The target is FMN-binding protein, shown here as a single chain that may be one domain of the whole. The binder is an antibody Fv made of two chains, VH and VL. Everything below about structure and binding comes from a structural model: likely, but not verified by any experiment.

Target: MGTLRWLPLALAAPALVQAAQFATLDEAAKRAFPEATAWRDQLVQATADDIKALAALGGATPRTSTWRALVALKGEQVLGVIVADAVVGKFELIDYAVAVGSDGHVRSIEVLNYRESHGYEIKLPAWRKQFVGKDARAPLRIGDDIANISGATLSCTHVTDGVRHIVALLERLHASGRL

Starting design: VH: QVQLVQSGAEVKKPGSSVKVSCKASGGSVSDYAFSWVRQAPGQGLEWMGWIVHRYGLFNYAQKFQGRVIITADESSNTAYMELNSLKSEDTAVYYCAKGGDVDDEDFLFGNNDYLEIWGQGTMVTVSS VL: DIVLTQTPLSLPVSLGDQASISCRSSQSLLDSDGINYLHWYLQKPGQSPKLLIYKASNRASGVPDRFSGSGSGTDFTLKISRVEAEDLGVYFCSQSDKTIRITFGAGTKLELK

Co-folded model of the target and the binder:
């Protein structure tokens, strides 16, 4: 005579892809502005009108209206700003930074955290170097002025869209005296 | 000295595809960028796209997006250009050309600066 | 895309003449690194194009010194100080951005009068 026993249902946790932290915002800032002698924390804030304007540039609507940034200083001179942002790659967030000089030109981009097993080739210096010198008037589009990476199309496309939004936002803020 | 030898002439029907090969010697396909350029009879040069095989980087001219596939195979040291959905206006000589050498520091400048060495060309005729 | 406009489209010459070919770009080709990404090619009858001048003014290997390139920004010139028979053919200017797209001018045919 057997007894019926309840076995607990074990819920298997989904396998998590190990996140890779490639850099902190502070590390990326120092590489982007090596001549800086001081830094100022800054919140970059967008209005609803700003968000609408960015969405009109294509790509996913920005996930936030507020970005953490660091302003690079040399004495009293503002050298530029580095902005932390995040976009979805295929499934997970990609944390990256966009450094823009006071002249409105991109100095660099860097991948800060990557959380997927594929598409991490966007961290390669060769791919990131394509953004150097771009400004708000540049297309900043895969297949136009930014080359793709085979096997990394979603990550390339979404980071490129994010850079286009940040560069355009900074231009809008500068033009209206808000930055 | 790098040399580029292309596959022979082809005659194709409209709606078909062609795949032109470009075999490199005197260097590896991973050491430099490749472009494909075509020239219709009596016409100028038209850039189709490039590849930097070492890093998986590529780009295509907008006109050819969705129809062209540019690849390379390191084991055979050969670059390829495939053009799909052929039309009579695709009748042209197709050239492969080597850009500058790929360097970890300057690879993007090497692949798009200028086309140093050209293959002999491959005539592709598209006729019904 | 950047548009390159070559003039003239046809240039009849006598051997020994000086020849000058213009290429104008719809956008500046002077990059932030101080380099002009404008190149010149010669295609002789029945042959593949051959690199002649790179980065506005540098002669490719084996190119005679009678060829010179000049210009910056949007306006570029190729000069041949004394035209020889082997110089006949079609000259193309070309631009590259550092990373993405190449375009060509329509060509200038250098031919005997």
């Amino acid at each position: 005579m057997g007894t019926l026993r309840w076995l607990p249902l074990a819920l298997a946790a989904p396998a998590l892809v190990q996140a890779a932290q490639f850099a902190t915002l502070d590390e990326a800032a120092k590489r982007a502005f090596p001549e800086a002698t001081a830094w100022r924390d800054q919140l970059v804030q967008a209005t609803a009108d700003d968000i609408k304007a960015l969405a009109a540039l294509g790509g996913a609507t920005p996930r936030t209206s507020t970005w953490r940034a660091l302003v690079a200083l040399k004495g009293e001179q503002v050298l530029g700003v580095i902005v932390a942002d995040a976009v979805v790659g295929k499934f997970e967030l990609i944390d990256y930074a966009v450094a823009v000089g006071s002249d409105g030109h991109v100095r660099s981009i860097e991948v800060l955290n990557y959380r997927e097993s594929h598409g991490y080739e966007i961290k390669l210096p060769a791919w990131r170097k394509q953004f150097v010198g771009k400004d708000a008037r540049a297309p900043l589009r895969i297949g136009d002025d930014i080359a793709n990476i085979s096997g990394a199309t979603l990550s390339c496309t979404h980071v490129t869209d994010g850079v286009r939004h940040i560069v355009a936002l900074l231009e809008r803020l500068h033009a209206s005296g808000r930055l | 000295q790098v040399q580029l030898v292309q596959s022979g002439a082809e005659v194709k029907k409209p709606g078909s595809s062609v795949k032109v090969s470009c075999k490199a010697s005197g260097g590896s396909v991973s050491d430099y960028a490749f472009s494909w350029v075509r020239q219709a009879p009596g016409q100028g040069l038209e850039w189709m796209g490039w590849i930097v095989h070492r890093y998986g980087l590529f780009n295509y001219a907008q006109k050819f997006q969705g129809r062209v596939i540019i690849t390379a195979d390191e084991s055979s040291n050969t670059a390829y250009m495939e053009l799909n959905s052929l039309k009579s206006e695709d009748t042209a000589v197709y050239y492969c050309a080597k850009g500058g050498d790929v360097d970890d520091e300057d690879f993007l400048f090497g692949n798009n600066d200028y086309l140093e060495i050209w293959g002999q060309g491959t005539m592709v005729t598209v006729s019904s | 895309d950047i548009v390159l406009t070559q003039t003239p489209l046809s240039l009849p010459v006598s051997l020994g003449d000086q020849a000058s070919i213009s290429c104008r770009s719809s956008q500046s080709l002077l990059d932030s690194d101080g380099i002009n990404y404008l190149h010149w090619y010669l295609q002789k009858p029945g042959q593949s194009p051959k690199l002649l001048i790179y980065k506005a003014s540098n002669r490719a290997s084996g190119v005679p010194d009678r060829f010179s390139g000049s210009g910056s920004g949007t306006d570029f010139t190729l000069k041949i100080s004394r035209v020889e028979a082997e110089d006949l053919g079609v000259y193309f200017c070309s631009q590259s951005d550092k990373t993405i797209r190449i375009t060509f001018g329509a060509g200038t045919k250098l031919e005997l009068k």

Residues are numbered straight along each chain as shown, not by an antibody scheme.

The starting design is modelled against two neighbouring parts of the target: a helical stretch around P125 to Q130, and a loop running from G143 to S150. VH covers most of this. In CDR-H2, W50 packs against target A147 and L57 against I149. F58 packs on N148 and S150, and N59 rests against G143. The backbones of G56 and F58 also hydrogen-bond to the backbones of S150 and N148. In CDR-H3, F107 packs on target A126, and the backbone of E105 hydrogen-bonds to K129. VL adds CDR-L3, where I100 packs on D145, I146 and A147, and the R101 side chain hydrogen-bonds to the backbone of G143. This is the first working design.

### Variant 1: VL R101G

Q: R101 sits in CDR-L3, and its side chain hydrogen-bonds to the backbone of target G143. Is R101G a gain-of-affinity substitution?

A: No, it reduces predicted affinity, and the working design stays as it is. The model no longer settles on a reliable placement, so there are no new contacts to read. Glycine has no side chain with which to replace the lost hydrogen bond, which is a likely part of the reason.

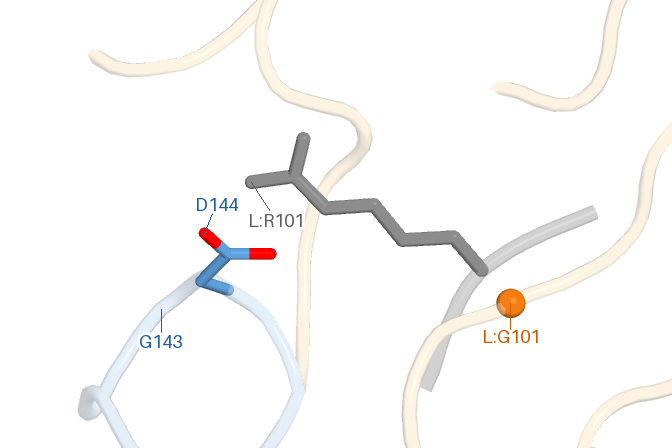
VL R101G beside target residues G143 and D144, with the old side chain in gray, the new residue in orange and the target in blue. Only one of the repeated predictions is pictured each time, with dashes for its possible hydrogen bonds; some don't hold up in repeat predictions, and the text doesn't count them.

### Variant 2: VH G56V

Q: G56 is in CDR-H2, where its backbone hydrogen-bonds to the backbone of target S150. Which direction does binding move with G56V?

A: Downward, by prediction, so G56 is kept. No dependable arrangement of the interface comes out of the model. Valine adds a branched side chain where there was none, and the extra bulk may be hard to fit where two backbones meet.

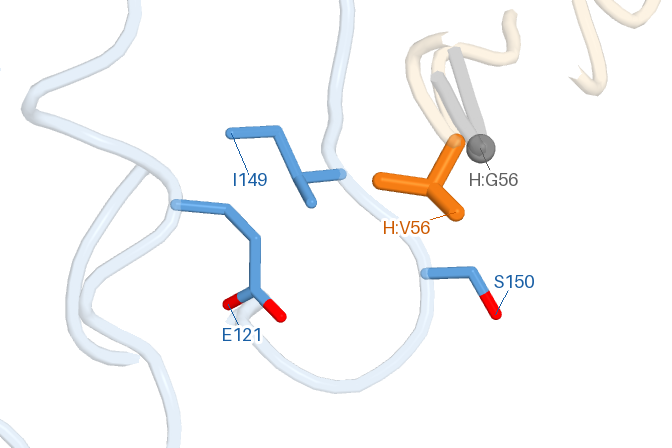
VH G56V near target residues E121, I149 and S150.

### Variant 3: VL I100P

Q: I100, in CDR-L3, packs on target D145, I146 and A147. Characterise the binding outcome of I100P.

A: Unchanged binding, as far as the model can tell, and the working design keeps I100. P100 packs only on D145. Elsewhere, VH Y55 now packs on target L124, while the side chains of VH N59 and Q65 hydrogen-bond to the backbones of D144 and G143. These gains may offset what position 100 gives up.

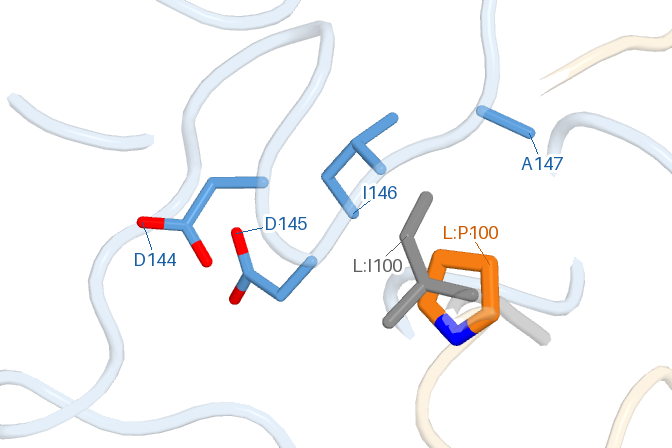
VL I100P with target residues D144, D145, I146 and A147.

### Variant 4: VL I100L

Q: The same isoleucine, with the same packing on target D145, I146 and A147, is now exchanged for its close relative. Does I100L do anything to binding at all?

A: Yes, it is predicted to weaken it, and I100 stays. The model gives no trustworthy pose for L100. Leucine is as large and as greasy as isoleucine and differs only in shape, so the contacts don't explain the loss.

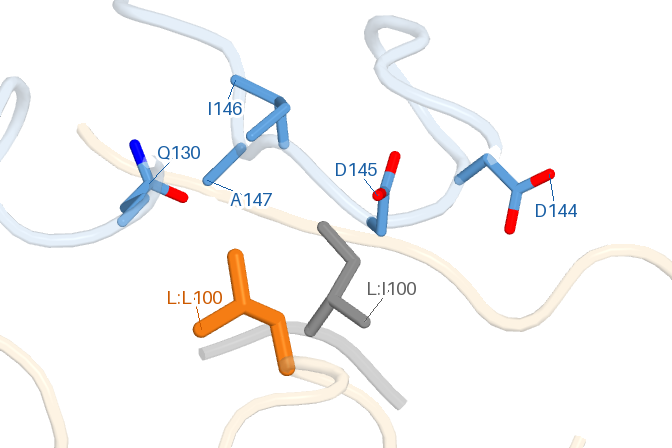
VL I100L with target residues Q130, D144, D145, I146 and A147.

### Variant 5: VL I100F

Q: Position 100 again, with I100 still packing on target D145, I146 and A147. Quick q: does I100F make the binder bind the target better?

A: No, it is expected to bind worse, and the working design is unchanged. Once more the modelled interface is too uncertain to interpret. Phenylalanine is bulkier than isoleucine, so crowding is possible, though it would not account for the leucine result.

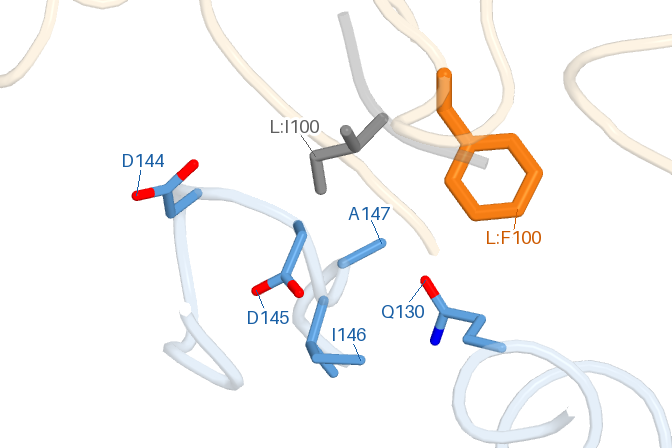
VL I100F with target residues Q130, D144, D145, I146 and A147.

### Variant 6: VH F58I

Q: F58, in CDR-H2, packs on target N148 and S150, and its backbone hydrogen-bonds to the backbone of N148. Is F58I a gain-of-affinity substitution?

A: No, computed affinity drops, and F58 is retained. The new side chain has no confidently modelled position. Isoleucine could still offer the backbone hydrogen bond, but it is smaller and lacks the flat aromatic ring, so the loss probably lies in the packing.

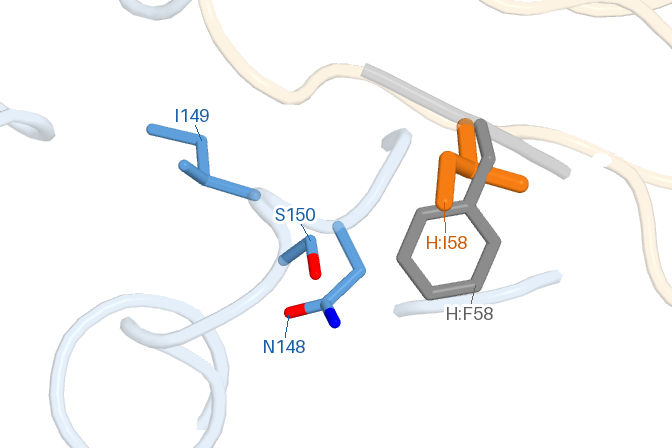
VH F58I with target residues N148, I149 and S150.

### Variant 7: VH F109D

Q: F109 is in CDR-H3 and makes no steady contact with the target in the starting model. Which direction does binding move with F109D?

A: Downward, according to the model, so F109 remains. The pose is not reliable enough to show what D109 does. The edit swaps a large aromatic side chain for a small charged one, but with no contact lost on paper, the cause stays open.

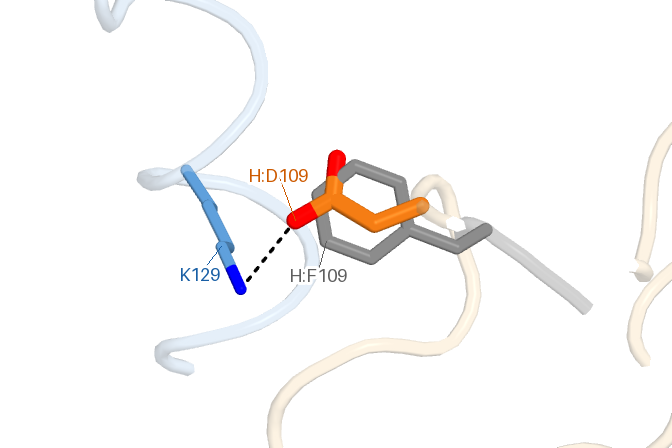
VH F109D near target residue K129.

### Variant 8: VH L57V

Q: L57, in CDR-H2, packs on target I149. Characterise the binding outcome of L57V.

A: Impaired binding, by prediction, and the working design keeps L57. The model finds no firm placement for V57. Valine is just as greasy but shorter, so it may fill the space beside I149 less well.

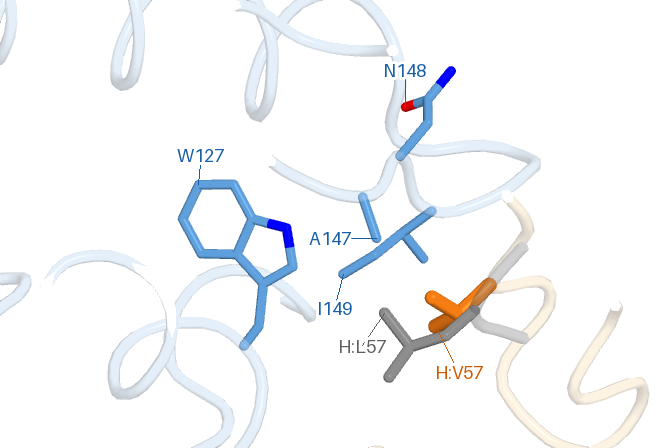
VH L57V with target residues W127, A147, N148 and I149.

### Variant 9: VL R101Q

Q: Back to R101, whose side chain hydrogen-bonds to the backbone of target G143. Glutamine is also polar and can also hydrogen-bond. Does R101Q do anything to binding at all?

A: Yes, it is predicted to weaken it, and R101 stays. As with glycine here, the modelled interface loses its certainty. Both replacements remove the positive charge, which probably suits a stretch of target that includes the acidic residues D144 and D145.

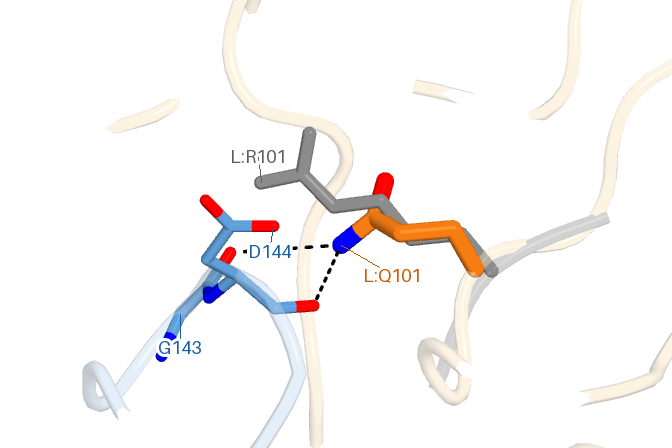
VL R101Q with target residues G143 and D144.

### Variant 10: VL I100T

Q: I100 still packs on target D145, I146 and A147, and now a smaller, polar residue takes its place. Quick q: does I100T make the binder bind the target better?

A: Yes, predicted binding goes up, and by a large step. The working design now carries VL T100. T100 keeps the packing on all three target residues, and its side chain adds a hydrogen bond to the backbone of D144. Nearby, VL R101 forms a salt bridge with D144, VH N59 hydrogen-bonds through its side chain to the D144 backbone, and VH L57 packs on W127. A plausible reading is that a compact side chain that can both pack and hydrogen-bond suits this spot better than a purely greasy one.

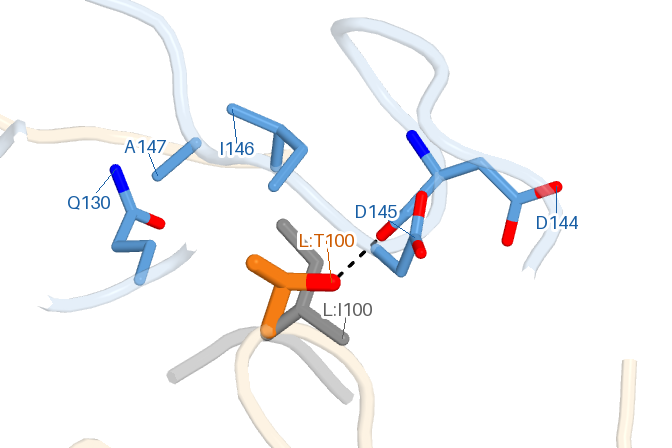
VL I100T with target residues Q130, D144, D145, I146 and A147.

### Variant 11: VH Y55F

Q: Y55, in CDR-H2, makes only light contact with target L124, A126 and I149. Is Y55F a gain-of-affinity substitution?

A: No, predicted affinity is about the same, and the working design keeps Y55. F55 packs on A126. The edit removes only a hydroxyl group, which suggests that this group contributes little here.

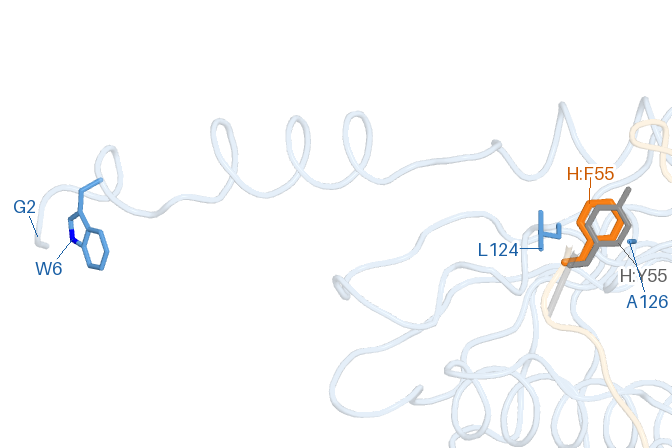
VH Y55F with target residues G2, W6, L124 and A126.

### Variant 12: VH L108D

Q: L108 lies in CDR-H3 and has no steady contact with the target. Which direction does binding move with L108D?

A: Upward, by prediction. The working design now carries VH D108 together with VL T100. D108 comes only loosely near target K129. Their opposite charges should attract, which may help, but so slight a contact is thin evidence.

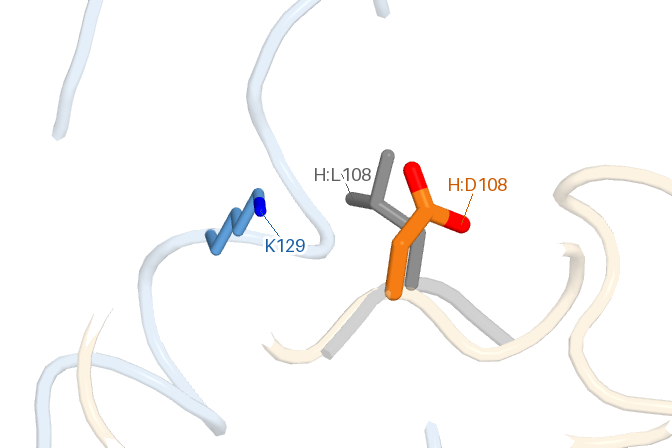
VH L108D near target residue K129.

### Variant 13: VH D104I

Q: D104, also in CDR-H3, just grazes target P125. Characterise the binding outcome of D104I.

A: Badly impaired binding, in the model's estimate, so D104 is kept. I104 has no steady contact with the target. VH F107 does now pack on P125 and F109 on A126, yet these gains don't make up for the edit. It replaces a charged side chain with a greasy one, but the contacts don't explain so large a drop.

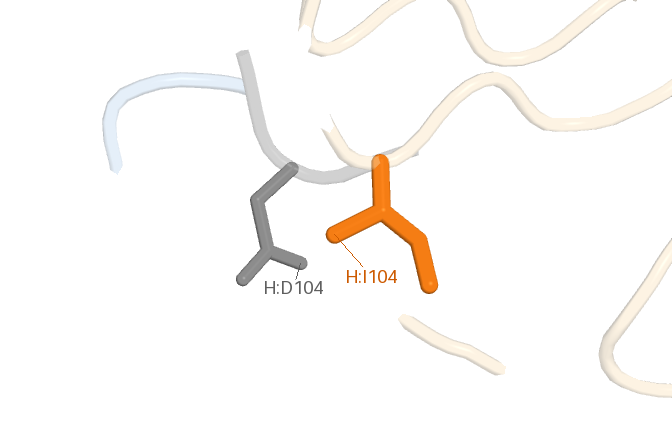
VH D104I, with no target residue close enough to be drawn.

### Variant 14: VH L115F

Q: L115 sits towards the end of CDR-H3, without steady contact with the target. Does L115F do anything to binding at all?

A: Yes, it is predicted to strengthen it, and F115 joins the working design. F115 doesn't touch the target steadily either. Any benefit is probably indirect, perhaps through the larger aromatic side chain steadying the loop, but the contacts can't confirm this.

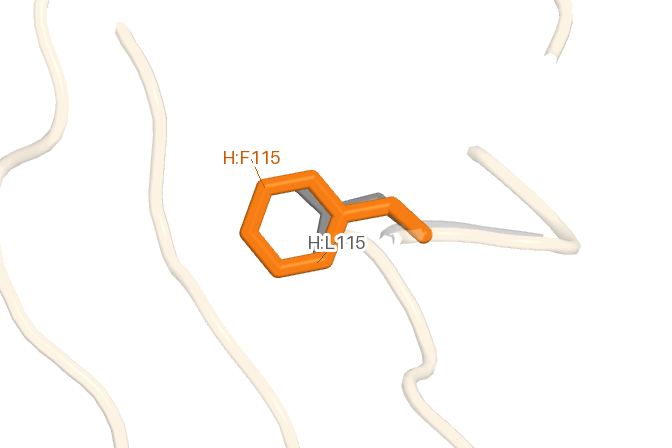
VH L115F, with no target residue close enough to be drawn.

### The design that comes out ahead

The best design overall carries three edits: VL I100T, VH L108D and VH L115F. It is predicted to bind far better than the starting design, and its modelled interface is a confident one.

Final design: VH: QVQLVQSGAEVKKPGSSVKVSCKASGGSVSDYAFSWVRQAPGQGLEWMGWIVHRYGLFNYAQKFQGRVIITADESSNTAYMELNSLKSEDTAVYYCAKGGDVDDEDFDFGNNDYFEIWGQGTMVTVSS VL: DIVLTQTPLSLPVSLGDQASISCRSSQSLLDSDGINYLHWYLQKPGQSPKLLIYKASNRASGVPDRFSGSGSGTDFTLKISRVEAEDLGVYFCSQSDKTTRITFGAGTKLELK

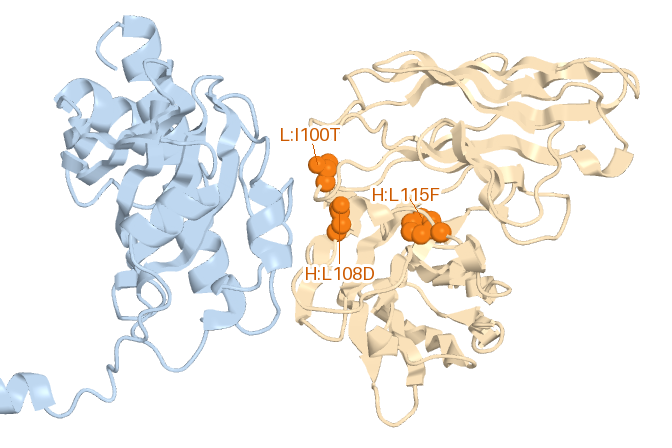
The whole final complex, with the target in pale blue, the binder in pale orange and the side chains that differ from the start as orange spheres.

### What this target wants from a binder

On the target loop from G143 to S150, the predictions favor a snug CDR-H2. Position 56 wants glycine rather than the bulkier valine, 57 wants leucine's full length, and 58 wants an aromatic ring. In the final model L57 reaches L124, W127 and I149, while the N59 side chain hydrogen-bonds to the D144 backbone. Position 55 is more forgiving, as tyrosine and phenylalanine score alike.

In CDR-L3, R101 is best left alone, since both uncharged replacements are predicted to hurt. Position 100 favors threonine. Proline is tolerated there, while leucine and phenylalanine are not. In the final model T100 itself is no longer among the steady contacts, and its neighbours T99 and R101 hold D145, G143 and D144, so part of its benefit may be indirect.

Around the helix, the basic residue K129 seems to welcome acidic partners in CDR-H3. D106 forms a salt bridge with it in the final model, and L108D is predicted to help. That is no licence to add acid anywhere, because F109D is predicted to hurt, and F109 ends up packing on Q130. D104 should stay, though the reason is unclear. L115F is a reminder that a residue away from the interface can still matter.